The target is the YCII-related domain-containing protein of Gordonia amarae.

Target sequence: MTFLLVNTLRADASGDARTEFRDAHIAHVQRNVESGLVTSLSRLFDTDGTTLIGGHFLLDTDSAAAAQAFYEQDPYVREGIWESTLMAKAEIVTPGAPPPPAVS

Starting antibody Fv, with heavy and light chains each numbered sequentially: VH: EVQLQQSGADLVKPGASVKLSCTASGFTFTKYYMHWVKQRPEQGLEWIGRINTNNGETKYDPKFQGKATITTDTSSNTAYLQLSSLTSEDTAVYYCASSNILTLYGMEYWGQGTSVTVSS VL: DIQMTQSPASLSASVGETVTITCRASGNVGDDLAWYQQKQGKSPQLLVYSINKLADGVPSRFSGSGSGTQYSLKINSLQPEDFGSYYCQHSLVTPWTFGGGTKLEIK

This is the structural model for those sequences.
């Protein structure tokens, strides 16, 4: 099982307001990529694809406490850059797998 | 020491293809995007596209779709730019450059450039 | 696609002067904005990233500023080695377009 985080930027932070904390945020993400906790991440944009509105993470853990700690240790949380977060435990489903080969 | 070593200059005929190479050393190749940038004589820089060296995904400026193909060989830490159906507009210096996939702080390392001349 | 409009196209200044180069984006690029320096006959080099962060080895007389769609590169106390071309670039979404460039000539 995996934890999914979808973080929404504060309305006035989609531009340059987060620049002061970006280095620390990236260092936090990088450490957790290197440890194997973060297995996927995305920058989220509006439907026109031109405005950054948030970030997404998949965390390889069954521990809600570990997922919560990752979230709380993010400088963007501490500094209020992430306005809100959806956190959920997820089962990853891979649709459209090819049918098994015919028995020969 | 980080290096991006590019292949040597090419003189080619219109309508032909050319394949340029860029070999990286001094950093973990699969942690970087490899970009290609065009500069015509006395002109500015044009971003052609990039490849994610970890998964092979490419992105191009639309004006280079069908003209440019970017590939890699991760066993030799080498990125390639293939240019097809060459015209005089393709005469330029072509740079490779790398950016860290996670930080996206910009193109941190640059190759020395490869001159391509398309002549009739 | 986001276009980068850079001005001036060329600039002449004396050693010791302060110059400012500007870059305007057709959409908000936030802090995904970099500046490059290209000396005559050389490859470009990263000068500033994330609006105002100096790349390694870049002297403190260079400074970047701006937000949203308006960005500037300032060179205080211009030195002879600063002549060349300067380019802004955004990295928000592909294509990662460059500005048209500014050729800085030292009087």

Every structure here, and every gain, loss or tie in binding, is computed rather than measured.

## Mutant 1

Is the light G30Q, Y49R and V93H mutant expected to keep, gain or lose binding?

Prediction: Likely to gain, and it becomes the parent, the design to beat. Light Gln30, unlike glycine, reaches target Leu52, packing against it and hydrogen-bonding to its backbone. Light Arg49 makes a salt bridge to target Asp23, where tyrosine had no steady contact. These additions may outweigh light His93 giving up valine's packing on target Phe45.

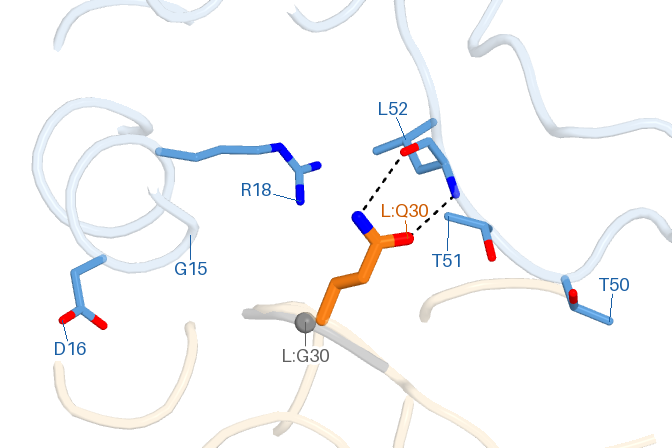
Light G30Q near target Gly15, Asp16 and Leu52, with the old residue gray, the new orange and the target blue. Dashes in these pictures mark polar contacts in a single prediction; the text counts only contacts that most of the models share.

## Mutant 2

Would light R49Y with S50Y make a stronger or weaker candidate?

Prediction: Weaker, it seems, so the parent stays. Light Tyr50 packs against and hydrogen-bonds to target Arg22, which serine only grazed. That apparently cannot repay the loss of light Arg49's salt bridge and two backbone hydrogen bonds to target Arg22.

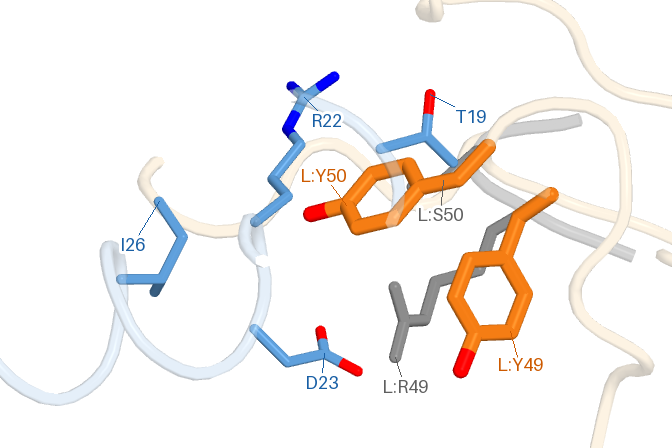
Light R49Y and S50Y near target Arg22 and Asp23.

## Mutant 3

Does binding survive light D32Q and R49K intact?

Prediction: No, it weakens. Neutral light Gln32 replaces salt bridges to target Arg22 and Arg43 with a hydrogen bond to Arg22. Light Lys49, positive but shorter than arginine, misses target Asp23, which pairs with light Lys53 instead.

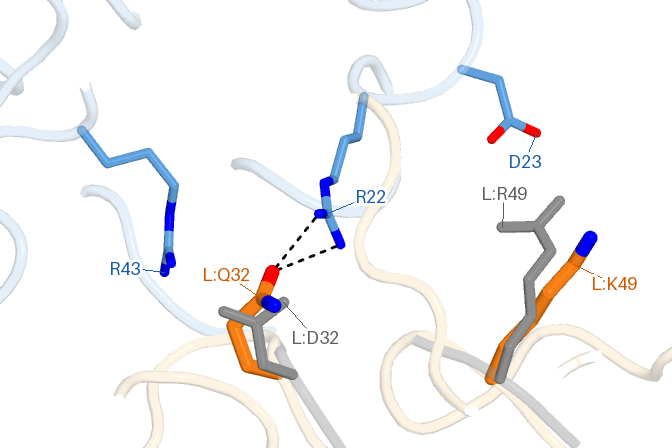
Light D32Q and R49K near target Arg22, Asp23 and Arg43.

## Mutant 4

Does heavy L102H with light D31Y hurt or help binding?

Prediction: It hurts badly. The mutant cannot be placed reliably, so its contacts are unknown. Heavy Leu102 packed against target Gln30, Val33 and Leu41, and light Asp31 paired with target Arg18 and Arg22. Polar histidine and uncharged tyrosine may fill those roles poorly.

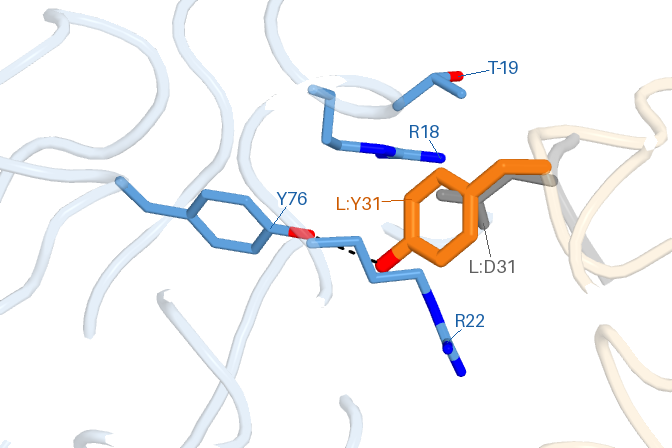
Light D31Y near target Arg18, Thr19 and Arg22.

## Mutant 5

How does the light I51V and N52S mutant bind compared with the parent?

Prediction: More tightly, making it the new parent. Both old residues brushed target Thr19, and neither smaller replacement holds a contact. Light Gln30 gains a backbone hydrogen bond to target Arg18, while light Asp31 loses its salt bridges and settles against target Gly15. The contacts do not readily explain the gain.

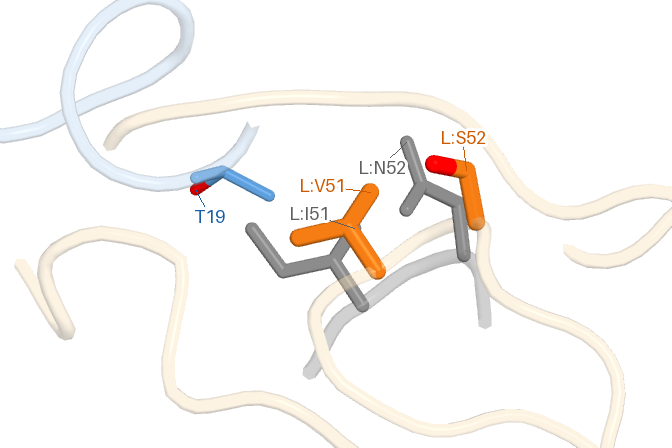
Light I51V and N52S near target Thr19.

## Mutant 6

Should heavy N100S with light D32K and S91Q keep, gain or lose binding?

Prediction: Likely to lose a great deal, with no trustworthy pose. Heavy Asn100 and light Ser91 made little or no contact, but light Asp32 paired with target Arg18, Arg22 and Arg43. Lysine among those arginines is the likeliest culprit, though it is not tested alone.

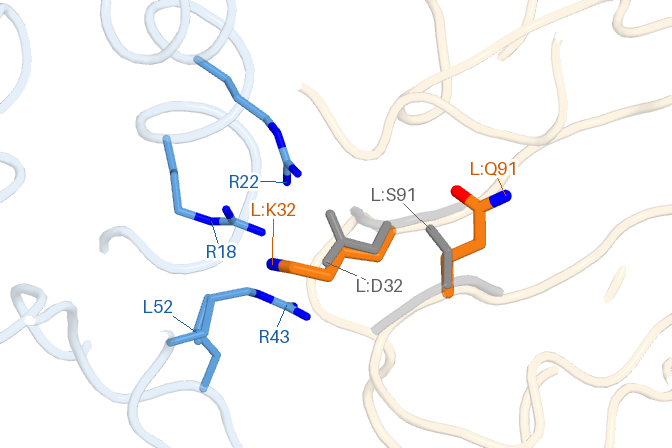
Light D32K and S91Q, laid onto the parent's pose, near target Arg18, Arg22 and Arg43.

## Mutant 7

Would heavy Y105R with light Q30L and R49K be a stronger or weaker candidate?

Prediction: Far weaker, it seems, and its placement is uncertain. In the parent, heavy Tyr105 and light Arg49 both engage target Asp23, and light Gln30 hydrogen-bonds to the backbone of target Leu52. Leucine's side chain cannot make that bond, and the other contacts may suffer too.

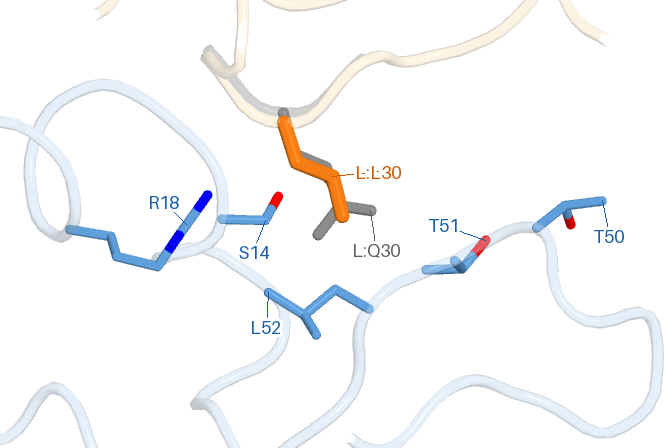
Light Q30L, laid onto the parent's pose, near target Ser14, Arg18 and Leu52.

## Mutant 8

Does binding come through light D32G and L92I intact?

Prediction: No, it weakens. Glycine removes light Asp32's salt bridges. Light Ile92 still rests on target Phe45 but loses leucine's backbone hydrogen bond to target Arg43. New bonds to that arginine from heavy Tyr33 and Ile101 seem insufficient to compensate.

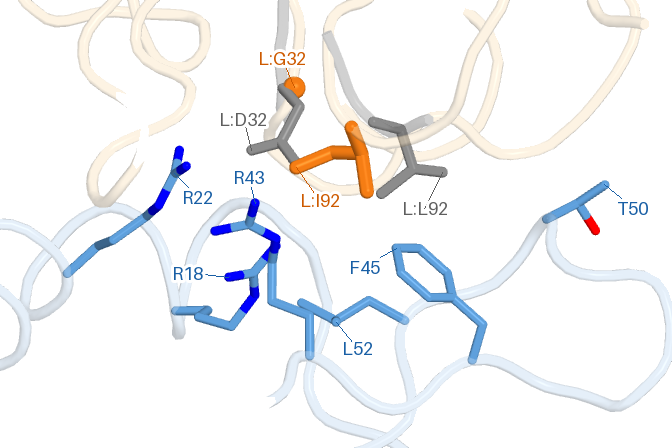
Light D32G and L92I near target Arg22, Arg43 and Phe45.

## Mutant 9

Do light Q30R and H93M hurt or help?

Prediction: They hurt greatly. Light Arg30 hydrogen-bonds to the target backbone at Ala13 instead of Leu52, and may sit uneasily near positive target Arg18. Light Met93 keeps histidine's packing on target Phe45 and Thr50 and adds Gly49. These shifts do not fully explain so large a drop.

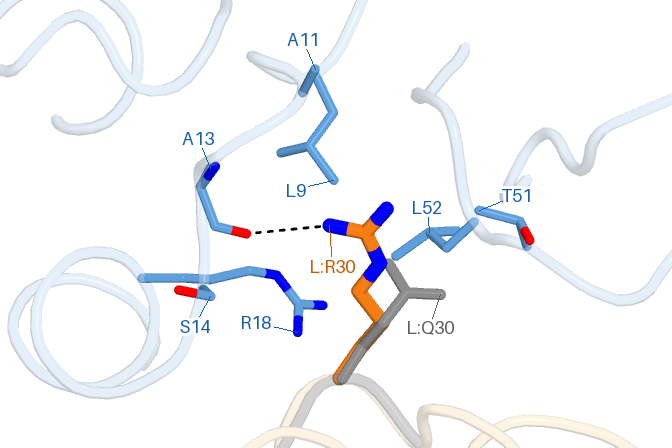
Light Q30R near target Ala13, Arg18 and Leu52.

## Mutant 10

How does heavy L102I with light S50E compare with the parent?

Prediction: It binds more tightly, and both mutations carry forward. Heavy Ile102 trades leucine's contact with target Leu41 for Ile26 and Val33, hydrophobic partners on a helix. Light Glu50, where serine made little contact, takes over light Asp32's salt bridge to target Arg22, despite lying near negative target Asp23. Either mutation could drive the gain.

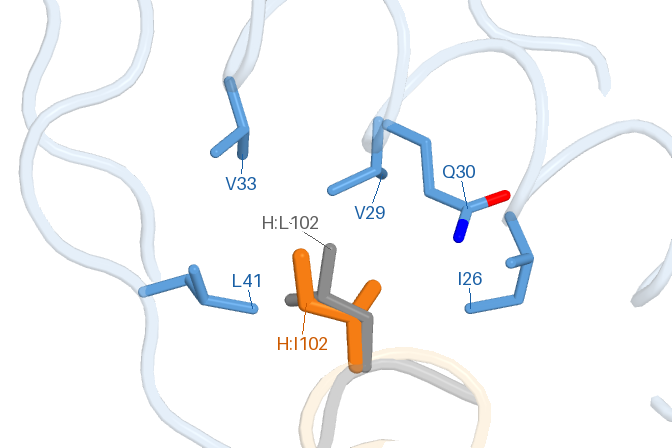
Heavy L102I near target Ile26, Gln30 and Val33.

## Mutant 11

Is heavy T103K with light R49Y expected to keep, gain or lose binding?

Prediction: Likely to lose heavily. Heavy Lys103 still touches target Ile26 but lacks threonine's backbone hydrogen bond to target Arg22, and neighbouring heavy Ile102 loses much of its packing. Light Tyr49 also forfeits the salt bridge to target Asp23, so both chains probably contribute.

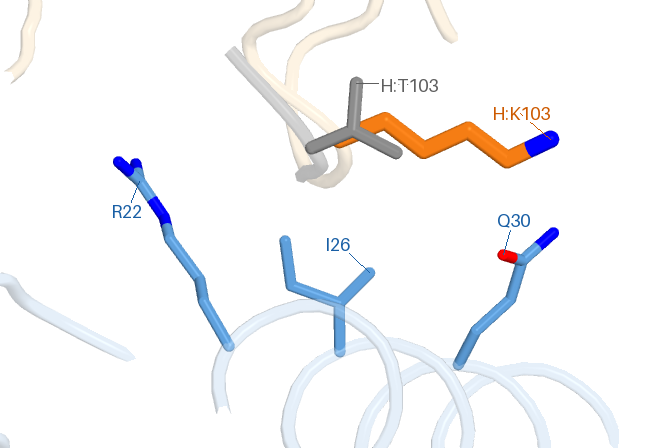
Heavy T103K near target Arg22, Ile26 and Gln30.

## Mutant 12

Would heavy L104Q with light H93Y make a stronger or weaker candidate?

Prediction: Weaker, it seems. Light Tyr93 keeps histidine's partners, target Phe45 and Thr50. Heavy Gln104 only skims target Arg43, where leucine packed, suggesting that a nonpolar side chain fits better against this arginine.

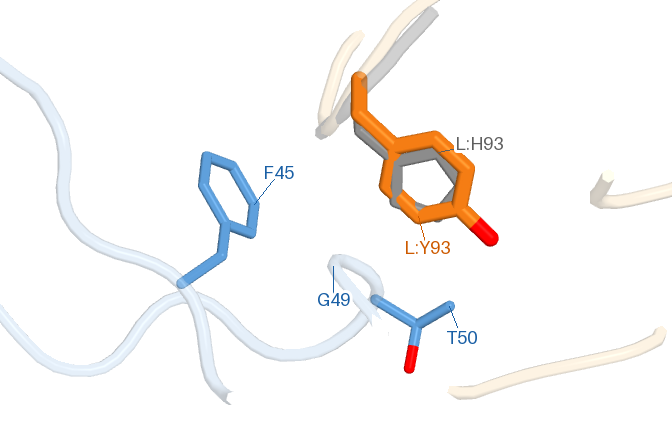
Light H93Y near target Phe45, Gly49 and Thr50.

## Mutant 13

Does binding survive light R49Y and E50S intact?

Prediction: No, it weakens sharply. Restoring these starting residues replaces salt bridges to target Asp23 and Arg22 with glancing contacts. Light Asp32 reclaims target Arg22, but apparently cannot stand in for the pair of complementary charges.

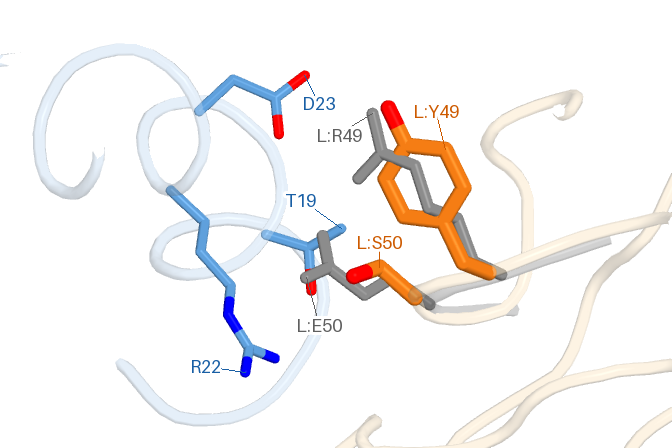
Light R49Y and E50S near target Arg22 and Asp23.

## Mutant 14

Do light Q30D, E50S and H93V hurt or help?

Prediction: They hurt severely. Light Asp30 gains a salt bridge to target Arg18 but loses glutamine's hydrogen bonds to the target backbone at Ser14 and Leu52, plausibly because its side chain is shorter and cannot donate them. Light Ser50 also releases target Arg22, and light Val93 loses target Thr50.

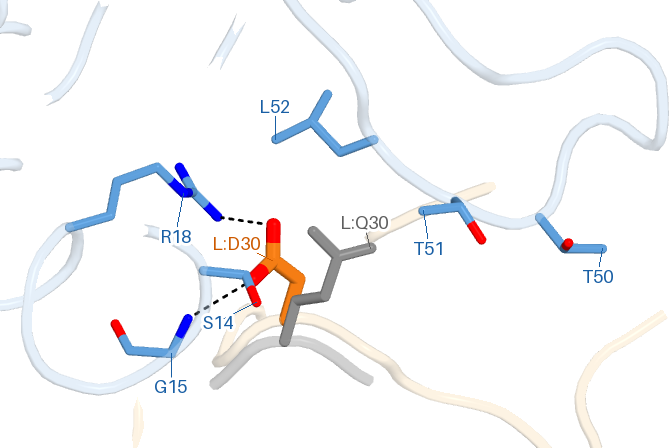
Light Q30D near target Ser14, Arg18 and Leu52.

## Mutant 15

How does the heavy T53A and T103S mutant bind relative to the parent?

Prediction: About equally, so the parent stays. Heavy position 53 has no steady contact either way. Heavy Ser103 loses threonine's packing on target Ile26 but keeps the backbone hydrogen bond to target Arg22, which may matter more.

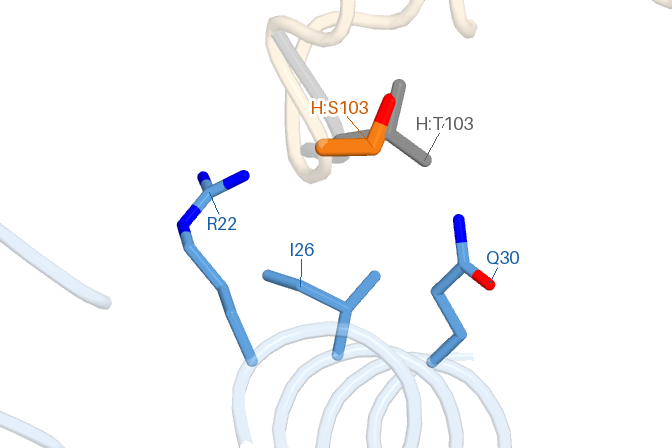
Heavy T103S near target Arg22, Ile26 and Gln30.

## Mutant 16

Should heavy T103S with light S91T keep, gain or lose binding?

Prediction: Likely to keep it, without displacing the parent. Heavy Ser103 again preserves the bond to target Arg22, and light Thr91, like serine, merely brushes target Arg43.

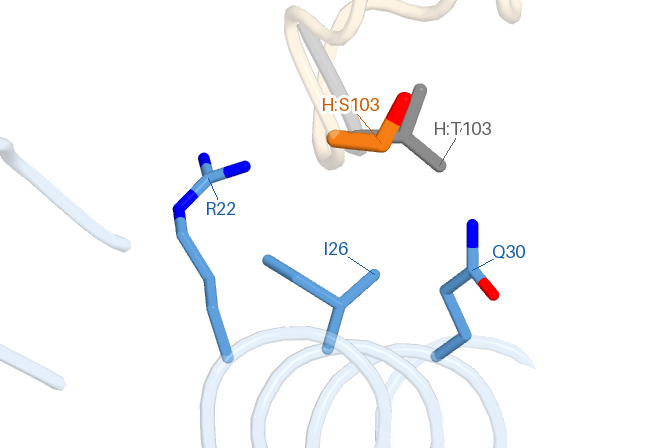
Heavy T103S beside target Arg22 and Ile26.

## What the predictions favor

The best design is mutant 10, predicted to bind far better than the start. It carries heavy L102I and light G30Q, Y49R, S50E, I51V, N52S and V93H.

Final sequence: VH: EVQLQQSGADLVKPGASVKLSCTASGFTFTKYYMHWVKQRPEQGLEWIGRINTNNGETKYDPKFQGKATITTDTSSNTAYLQLSSLTSEDTAVYYCASSNIITLYGMEYWGQGTSVTVSS VL: DIQMTQSPASLSASVGETVTITCRASGNVQDDLAWYQQKQGKSPQLLVREVSKLADGVPSRFSGSGSGTQYSLKINSLQPEDFGSYYCQHSLHTPWTFGGGTKLEIK

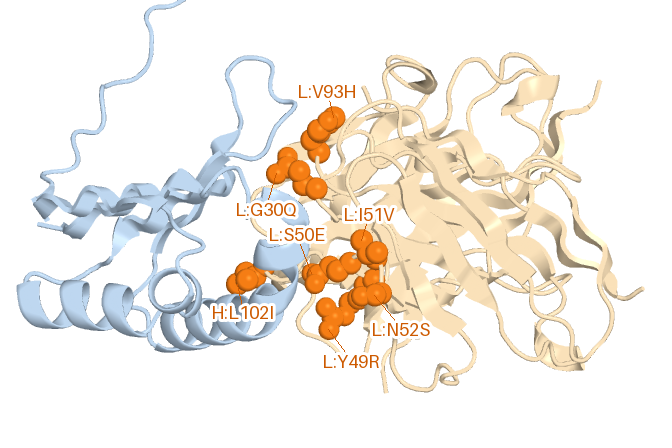
The final complex, with the target pale blue, the binder pale orange and side chains changed from the start as orange spheres.

The predictions favor complementary charges on the light chain: Asp32 for target Arg18 and Arg43, Glu50 for target Arg22, and Arg49 with Lys53 for target Asp23. They also favor a neutral hydrogen-bond donor, light Gln30, against the target backbone at Ser14 and Leu52.

For packing, they favor aliphatic heavy Ile102 on target Ile26 and Val33, heavy Leu104 on target Arg43, and light Leu92 and His93 on target Phe45. A small threonine or serine at heavy 103 preserves the backbone bond to target Arg22.

Because mutations come in groups, each position's role remains an inference. Even so, the predictions argue against neutralizing or reversing light Asp32, replacing light Arg49 with tyrosine or lysine, exchanging light Gln30 for leucine or a charged residue, and putting larger or more polar side chains such as histidine, lysine and glutamine at heavy 102, 103 and 104, respectively.